The target was a phage transcriptional regulator from Enterobacterales.

Target sequence: MSPVQFCKQLNGVNINQVNLFLESRHFLYDAEKDIYKSYVWRVHAYARDKYLTESPYIATTGFRQRQCYKIVLLKKGASWLYQQYLKGKLPMKKDWNGEFTHDKYSQVA

Starting minibinder: PNYRKLALQAVREANDNDDSIYRELIDSEHDPKKDIYTFTAFAEPEKDESDPRIYRIDIYKENGEVKVDIERIA

Structure prediction before any mutation:
């Protein structure tokens, strides 16, 4: 499970800002660093194999193949991330209703 | 000026600025002859969506002004 996939289960989180949040906390870094190219997220050494890990895969776009990395949330990382959510530290959507729930089914009207 | 952010914003606007739709740049290329930067991106509705939307975003300068063109390709 990725951090983005985990945060999809948390009411109101802006999932488009989760990796940027993790970068700001020095859990992730952008290995590309070029504002004219796609992000390439990698795990910082001190977070590696404790909070996050990487799962390598080959991405194919047309005829190109590239080494890519899926960011995987570990148990300690999930606990930490959920605590950040409860503390109001995660990036939230503009229309968030202010509730801290971890079950999207509780939001069905 | 930050082309990766401009590309993501274009995809966001193409999806009604809905932050429940996950967006990601999955490829980027530069044509040095035309000086055009092309991004490939997807937009995935909130979980259980199996068919993401695929976009091509072209960013270039025209008379010193940055232009952003977006097209859904799948």

Every structure and binding outcome here was predicted, and nothing was measured.

Round 1 made the replacement Glu44→Pro in the binder's second strand, where the glutamate formed a salt bridge with the target's Lys8. The change seemed to hurt predicted binding. The variant could not be placed reliably on the target, probably because proline both removed the charge and fitted poorly in a strand.

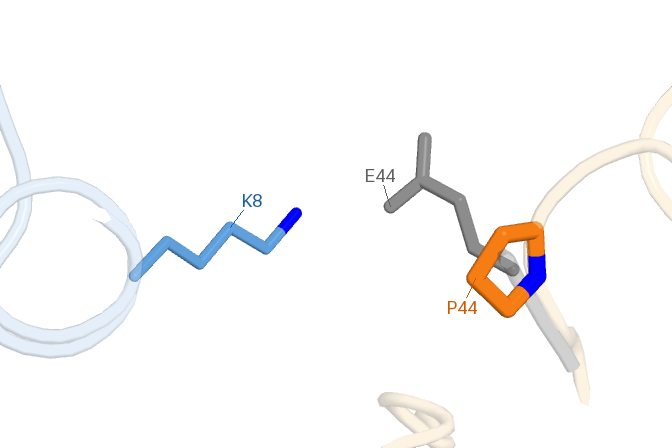
Glu44→Pro laid onto the earlier pose beside Lys8, with the old side chain gray, the new one orange and the target in blue. Throughout, dashed lines are the polar contacts of just the one model drawn; the text goes by what most predictions agree on, which may be fewer bonds.

Round 2 combined Leu25→His and Asp27→Gln in the first strand. Leu25 rested against the target's Ser38, while Asp27 hydrogen-bonded to that serine through its backbone and paired with the target's Arg64 and Arg66. Following these replacements, the target was expected to be bound less well than by the starting design. No dependable pose emerged. Losing the acid beside the arginines was a plausible cause, though the histidine may have contributed.

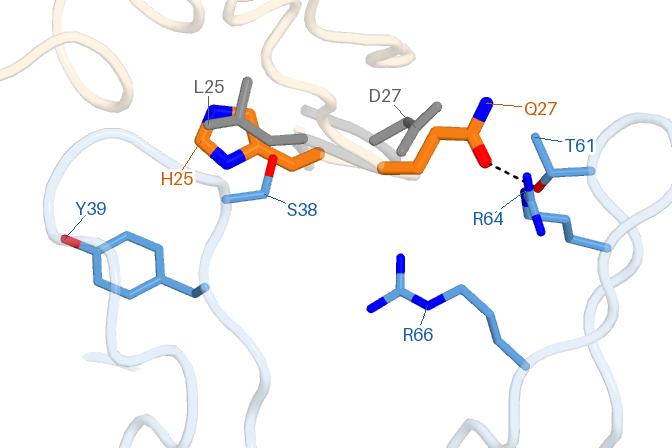
Leu25→His and Asp27→Gln with the target's Ser38, Arg64 and Arg66.

Round 3 tried Pro52→Gly at a loop position with no lasting target contact. The computed result was much tighter binding, and this became the best design so far. Gly52 also stayed clear of the target, but the binder's Glu46 now lay against the target's Lys8, and Glu49 formed a salt bridge with it. A more flexible loop may have let these acids reach the lysine.

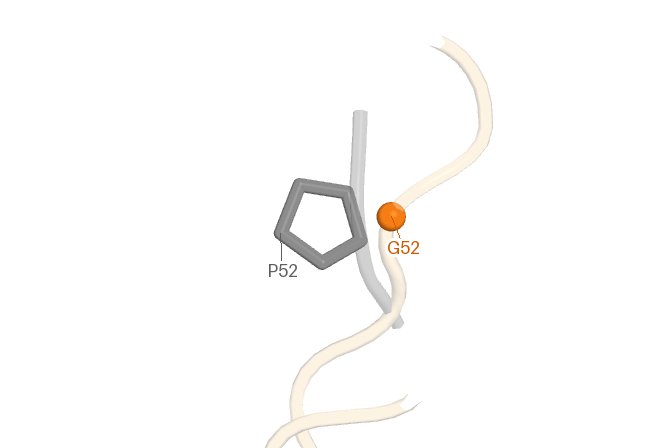
Pro52→Gly, with no target residue near enough to draw.

Round 4 changed the N-terminus with Pro1→Met and Asn2→Asp. Pro1 grazed the target's Ile35 and Tyr36, and Asn2 leaned on Ile35. With both in place, the binder was predicted to fall far short of the best design so far. The new residues only brushed the target, and the binder's Tyr3 and Arg4 lost their backbone-to-backbone bonds with Ile35, although Arg4 gained another bond there. Either replacement could have unsettled this end of the binder.

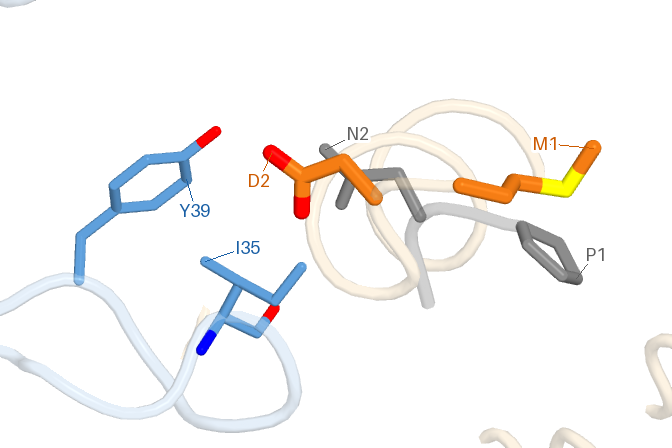
Pro1→Met and Asn2→Asp with the target's Ile35 and Tyr39.

Round 5 tested Lys5→Leu in the first helix, where the lysine just reached the target's Tyr39. This left the binder about as potent in the model, and it was not kept. Leucine made the same glancing contact, suggesting that the charge mattered little.

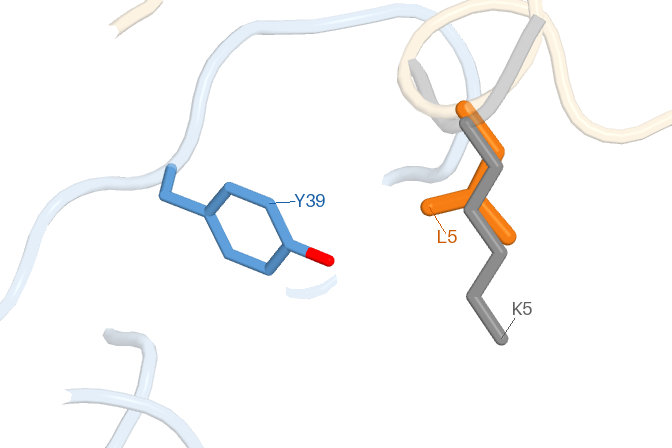
Lys5→Leu beside the target's Tyr39.

Round 6 paired Tyr3→Met in the helix with Tyr37→Thr in the second strand. Both tyrosines lay against the target's Tyr36, and Tyr3 also made a backbone bond with its Ile35. The pair seemed to hurt predicted binding badly. Both new residues still met Tyr36, but the binder's residues 2 to 4 lost contacts with Ile35. Giving up the aromatic rings may have loosened the fit around this target loop.

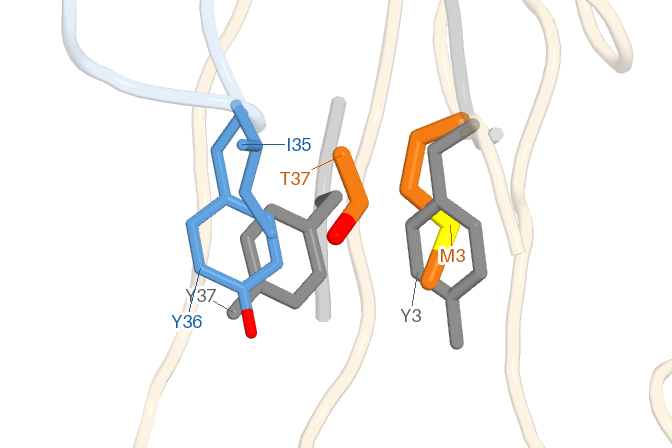
Tyr3→Met and Tyr37→Thr with the target's Ile35 and Tyr36.

Round 7 introduced Arg4→Lys in the helix and Ser28→Gln in the first strand. Arg4 formed a salt bridge with the target's Asp30, bonded to the backbone of its Asp34, Ile35, Lys37 and Ser38, and lay against its Ile35 and Tyr39. Ser28 touched the target's Lys37 and bonded to Ser38. After these replacements, the target was expected to be bound far more weakly. Gln28 kept the serine's contacts and Lys4 kept the salt bridge, but position 4 lost its bonds to the target backbone, and the binder's Asp27 lost its bond to Ser38. Lysine probably could not imitate arginine's broad array of hydrogen-bond donors, although it was not tested alone.

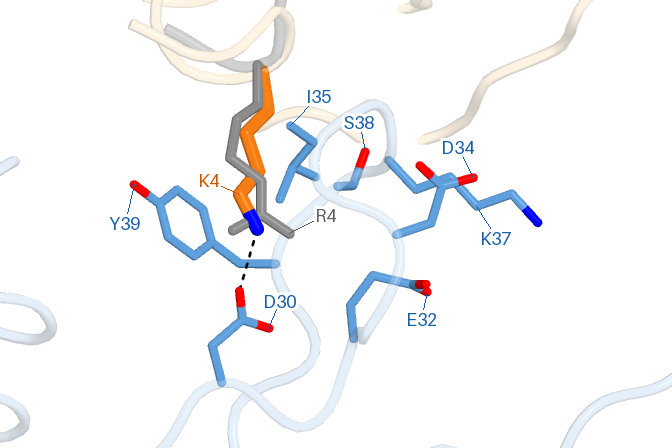
Arg4→Lys with the target's Asp30, Asp34, Ile35, Lys37, Ser38 and Tyr39.

Round 8 combined Arg4→Ile with Arg23→Gly. Arg4 held the target's Asp30 and nearby loop, while Arg23, in the first strand, lay against the target's Asn16 and bonded to it through its backbone. Computed binding was much weaker, and the pose became uncertain. Isoleucine offered neither charge nor side-chain hydrogen bonds, and glycine may also have destabilized the strand.

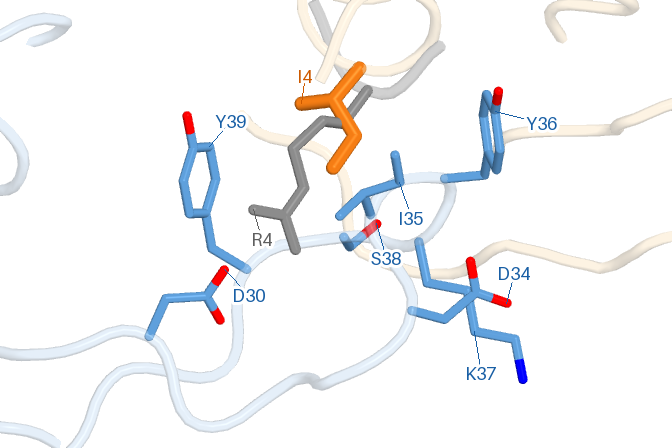
Arg4→Ile with the target's Asp30 and the stretch from Asp34 to Tyr39.

Round 9 made Asn2→Val and Ala74→Lys. Asn2 leaned on the target's Ile35, whereas the C-terminal Ala74 had no regular contact. With these in place, the binder outperformed the best design so far in the prediction, and both were carried forward. Val2 stayed against Ile35 and Lys74 made no lasting contact. The binder's backbone pairing shifted from the target's Ile35 to its Tyr36, now made through Arg4. A nonpolar valine plausibly suited the isoleucine, but the two replacements were not separated.

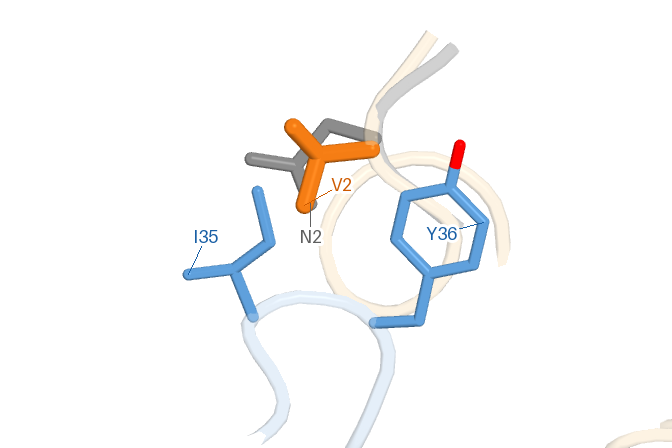
Asn2→Val with the target's Ile35 and Tyr36.

Round 10 altered two loop acids with Asp19→Ser and Glu49→Lys. Asp19 lay against the target's Lys93, and Glu49 paired with its Lys8. The replacements rendered the binder far less potent in the model, which found no convincing placement. Both removed negative charge beside a lysine, and Lys49 probably added repulsion.

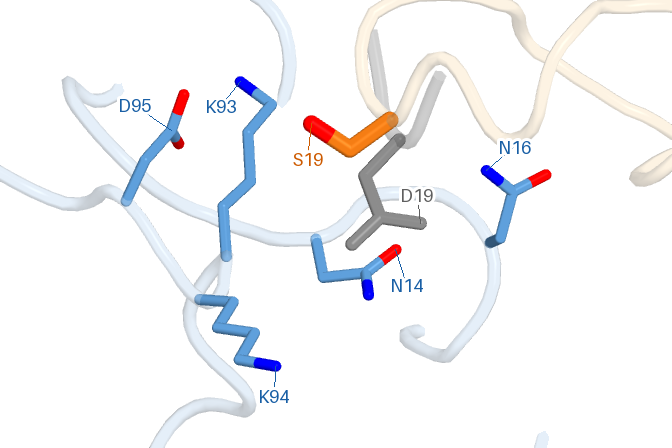
Asp19→Ser laid onto the earlier pose near the target's Asn14, Asn16, Lys93 and Lys94.

Round 11 put Ile21→Arg and Glu29→Trp into the first strand. Ile21 bonded through its backbone to the target's Asn16, and Glu29 formed a salt bridge with its Arg64. The combination seemed to hurt predicted binding. Arg21 kept the backbone bond, but Trp29 made no sustained contact, and the binder's Arg4 lost bonds to the target's Tyr36 and Lys37. The missing salt bridge may have been part of the cost.

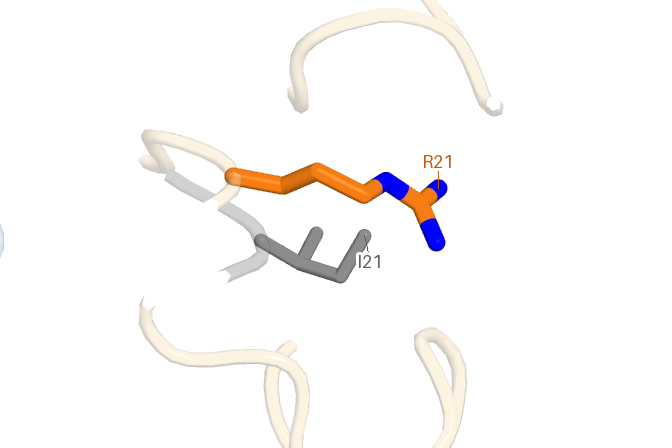
Ile21→Arg, with no target residue near enough to draw.

Round 12 tried Arg23→Tyr, where the arginine lay against the target's Asn16 and made a backbone bond to it. Following this replacement, the target was expected to be bound less well. Tyrosine kept the bond but lost the packing, perhaps because its rigid ring fitted this spot poorly.

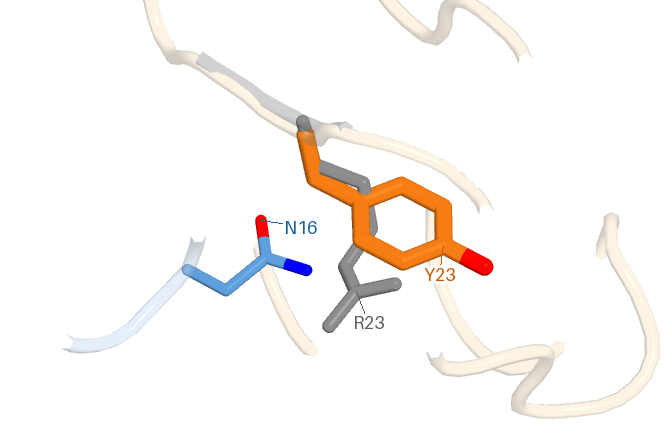
Arg23→Tyr beside the target's Asn16.

Round 13 made Glu49→Arg alone, at the loop glutamate paired with the target's Lys8. Much weaker binding was computed, with no trustworthy pose. Together with round 10, this suggested that a positive charge here was repelled by Lys8.

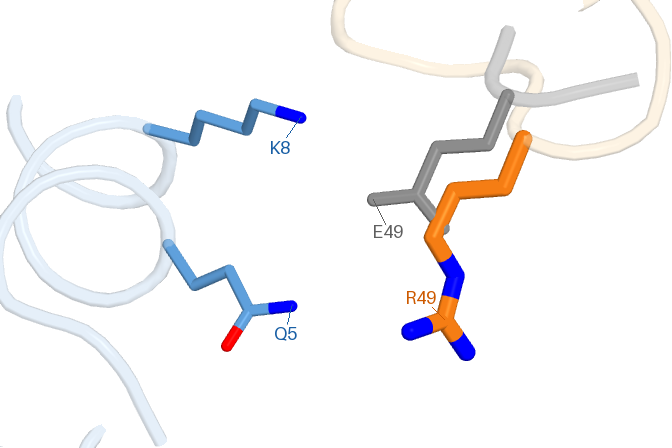
Glu49→Arg with the target's Gln5 and Lys8.

Round 14 combined Arg23→Ile and Tyr37→Leu. Arg23 contacted the target's Asn16, while Tyr37 hydrogen-bonded to its Asp34 and lay against its Asp34, Tyr36 and Lys37. With both in place, the binder roughly matched the best design so far in the prediction, and neither was kept. Ile23 retained only the backbone bond and Leu37 only the contact with Tyr36, but the binder's Ser28 and His30 gained contacts with Tyr36, which may have compensated. Since isoleucine also lost the packing on Asn16, that loss alone seemed insufficient to explain round 12.

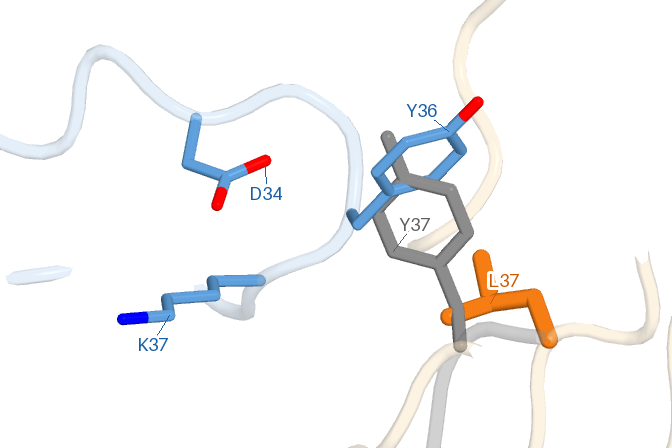
Tyr37→Leu with the target's Asp34, Tyr36 and Lys37.

Round 15 paired Lys5→Leu with Ile21→Val. Lys5 skimmed the target's Tyr39, and Ile21 made a backbone bond to its Asn16. The replacements rendered the binder more potent in the model, and both were carried forward. Each position kept its contact, and the binder's Ser20 gained a hydrogen bond to the target's Lys93. Leu5 had been neutral on an earlier design, hinting at a role for valine, but Val21 was not tested alone and the contacts explained little.

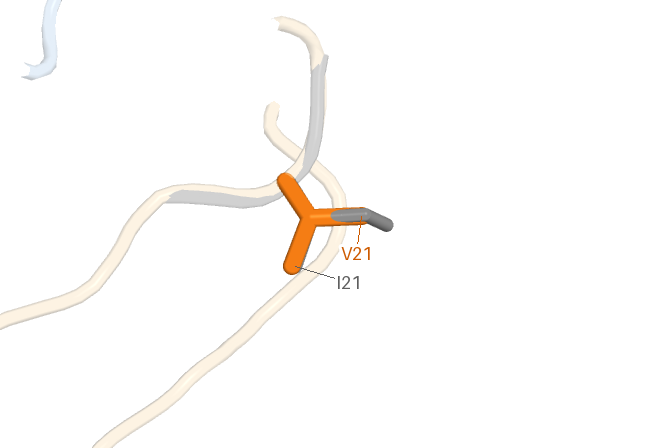
Ile21→Val, with no target residue near enough to draw.

Round 16 made Ser20→Tyr in a loop and His30→Ala in the first strand. Ser20 bonded to the target's Lys93, and His30 lightly touched its Lys37. The pair seemed to hurt predicted binding severely, leaving the pose unresolved. A bulky tyrosine may not have fitted where serine had, though the alanine could not be excluded.

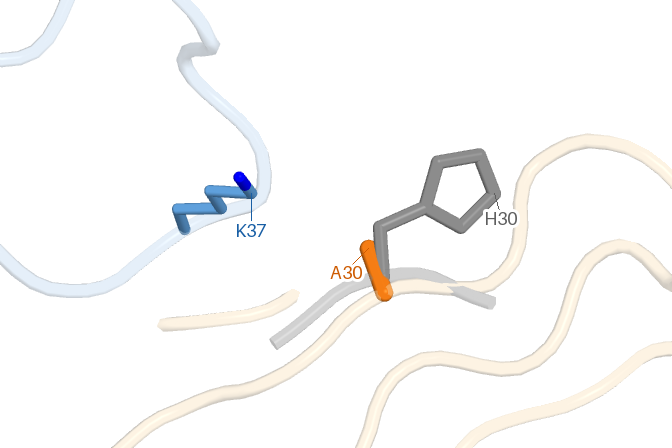
His30→Ala laid onto the earlier pose beside the target's Lys37.

Round 17 tested Pro1→Phe, where the proline grazed the target's Tyr36. After this replacement, the target was expected to be bound far less well. Phenylalanine only brushed the target's Ile35 and Tyr36. The backbone pairing slipped back from Tyr36 to Ile35, and the binder's Arg4 lost its bond to the target's Lys37. As round 4 had also removed it, the proline may have helped to shape the N-terminus.

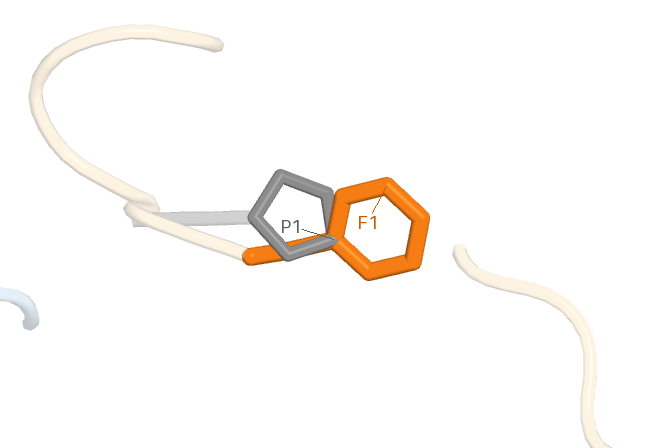
Pro1→Phe, with no target residue near enough to draw.

Round 18 made Arg4→Ile by itself. The arginine paired with the target's Asp30, bonded to the backbone from Ile35 to Lys37, and lay against Ser38 and Tyr39. Computed binding was much weaker, and no reliable complex was obtained. Losing this arginine was thus sufficient for a large drop, probably because a short nonpolar side chain could replace neither its charge nor its hydrogen bonds.

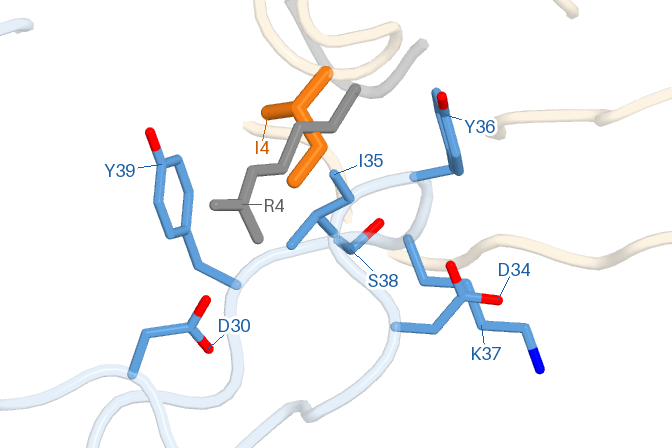
Arg4→Ile with the target's Asp30 and residues Asp34 to Tyr39.

The best design overall came from round 15 and carried Asn2→Val, Lys5→Leu, Ile21→Val, Pro52→Gly and Ala74→Lys. It had a confidently modelled interface and was predicted to bind far better than the start.

Final sequence: PVYRLLALQAVREANDNDDSVYRELIDSEHDPKKDIYTFTAFAEPEKDESDGRIYRIDIYKENGEVKVDIERIK

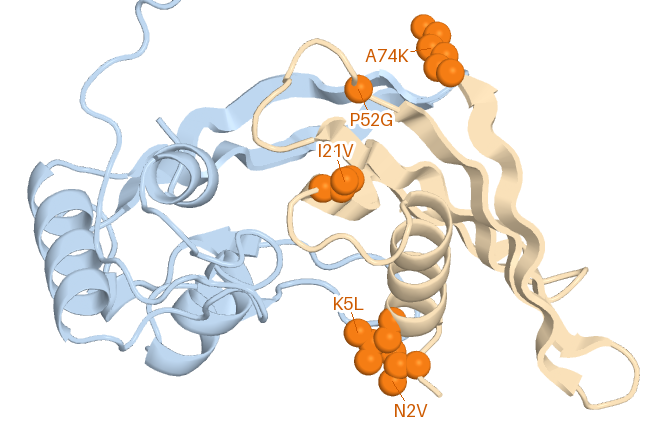
The final complex, with the target pale blue, the binder pale orange and the side chains that differ from the start as orange spheres.

The predictions favored a binder with arginine at position 4, reaching the target's Asp30 and the backbone of its Ile35 to Lys37 loop. Around it, the preferred design had proline at 1, valine at 2 and tyrosine at 3, next to the target's Ile35 and Tyr36. Binder position 37 also met Tyr36, with tyrosine or, in one combination, leucine.

Elsewhere the predictions favored acids facing the target's basic residues: Asp27 and Glu29 at its Arg64 and Arg66, Asp19 near its Lys93, and Glu44, Glu46 and Glu49 around its Lys8, apparently helped by glycine at 52. The binder's first strand supplied backbone bonds to the target's Asn16, Ser38 and Arg66, with Tyr22 against the target's Val4 and Ile15. The predictions argued against replacing Arg4 or Pro1, and against proline at 44, tyrosine at 23 or a positive charge at 49. Evidence against losing the acids at 19, 27 and 29, or adding bulk at 20, came only from paired replacements.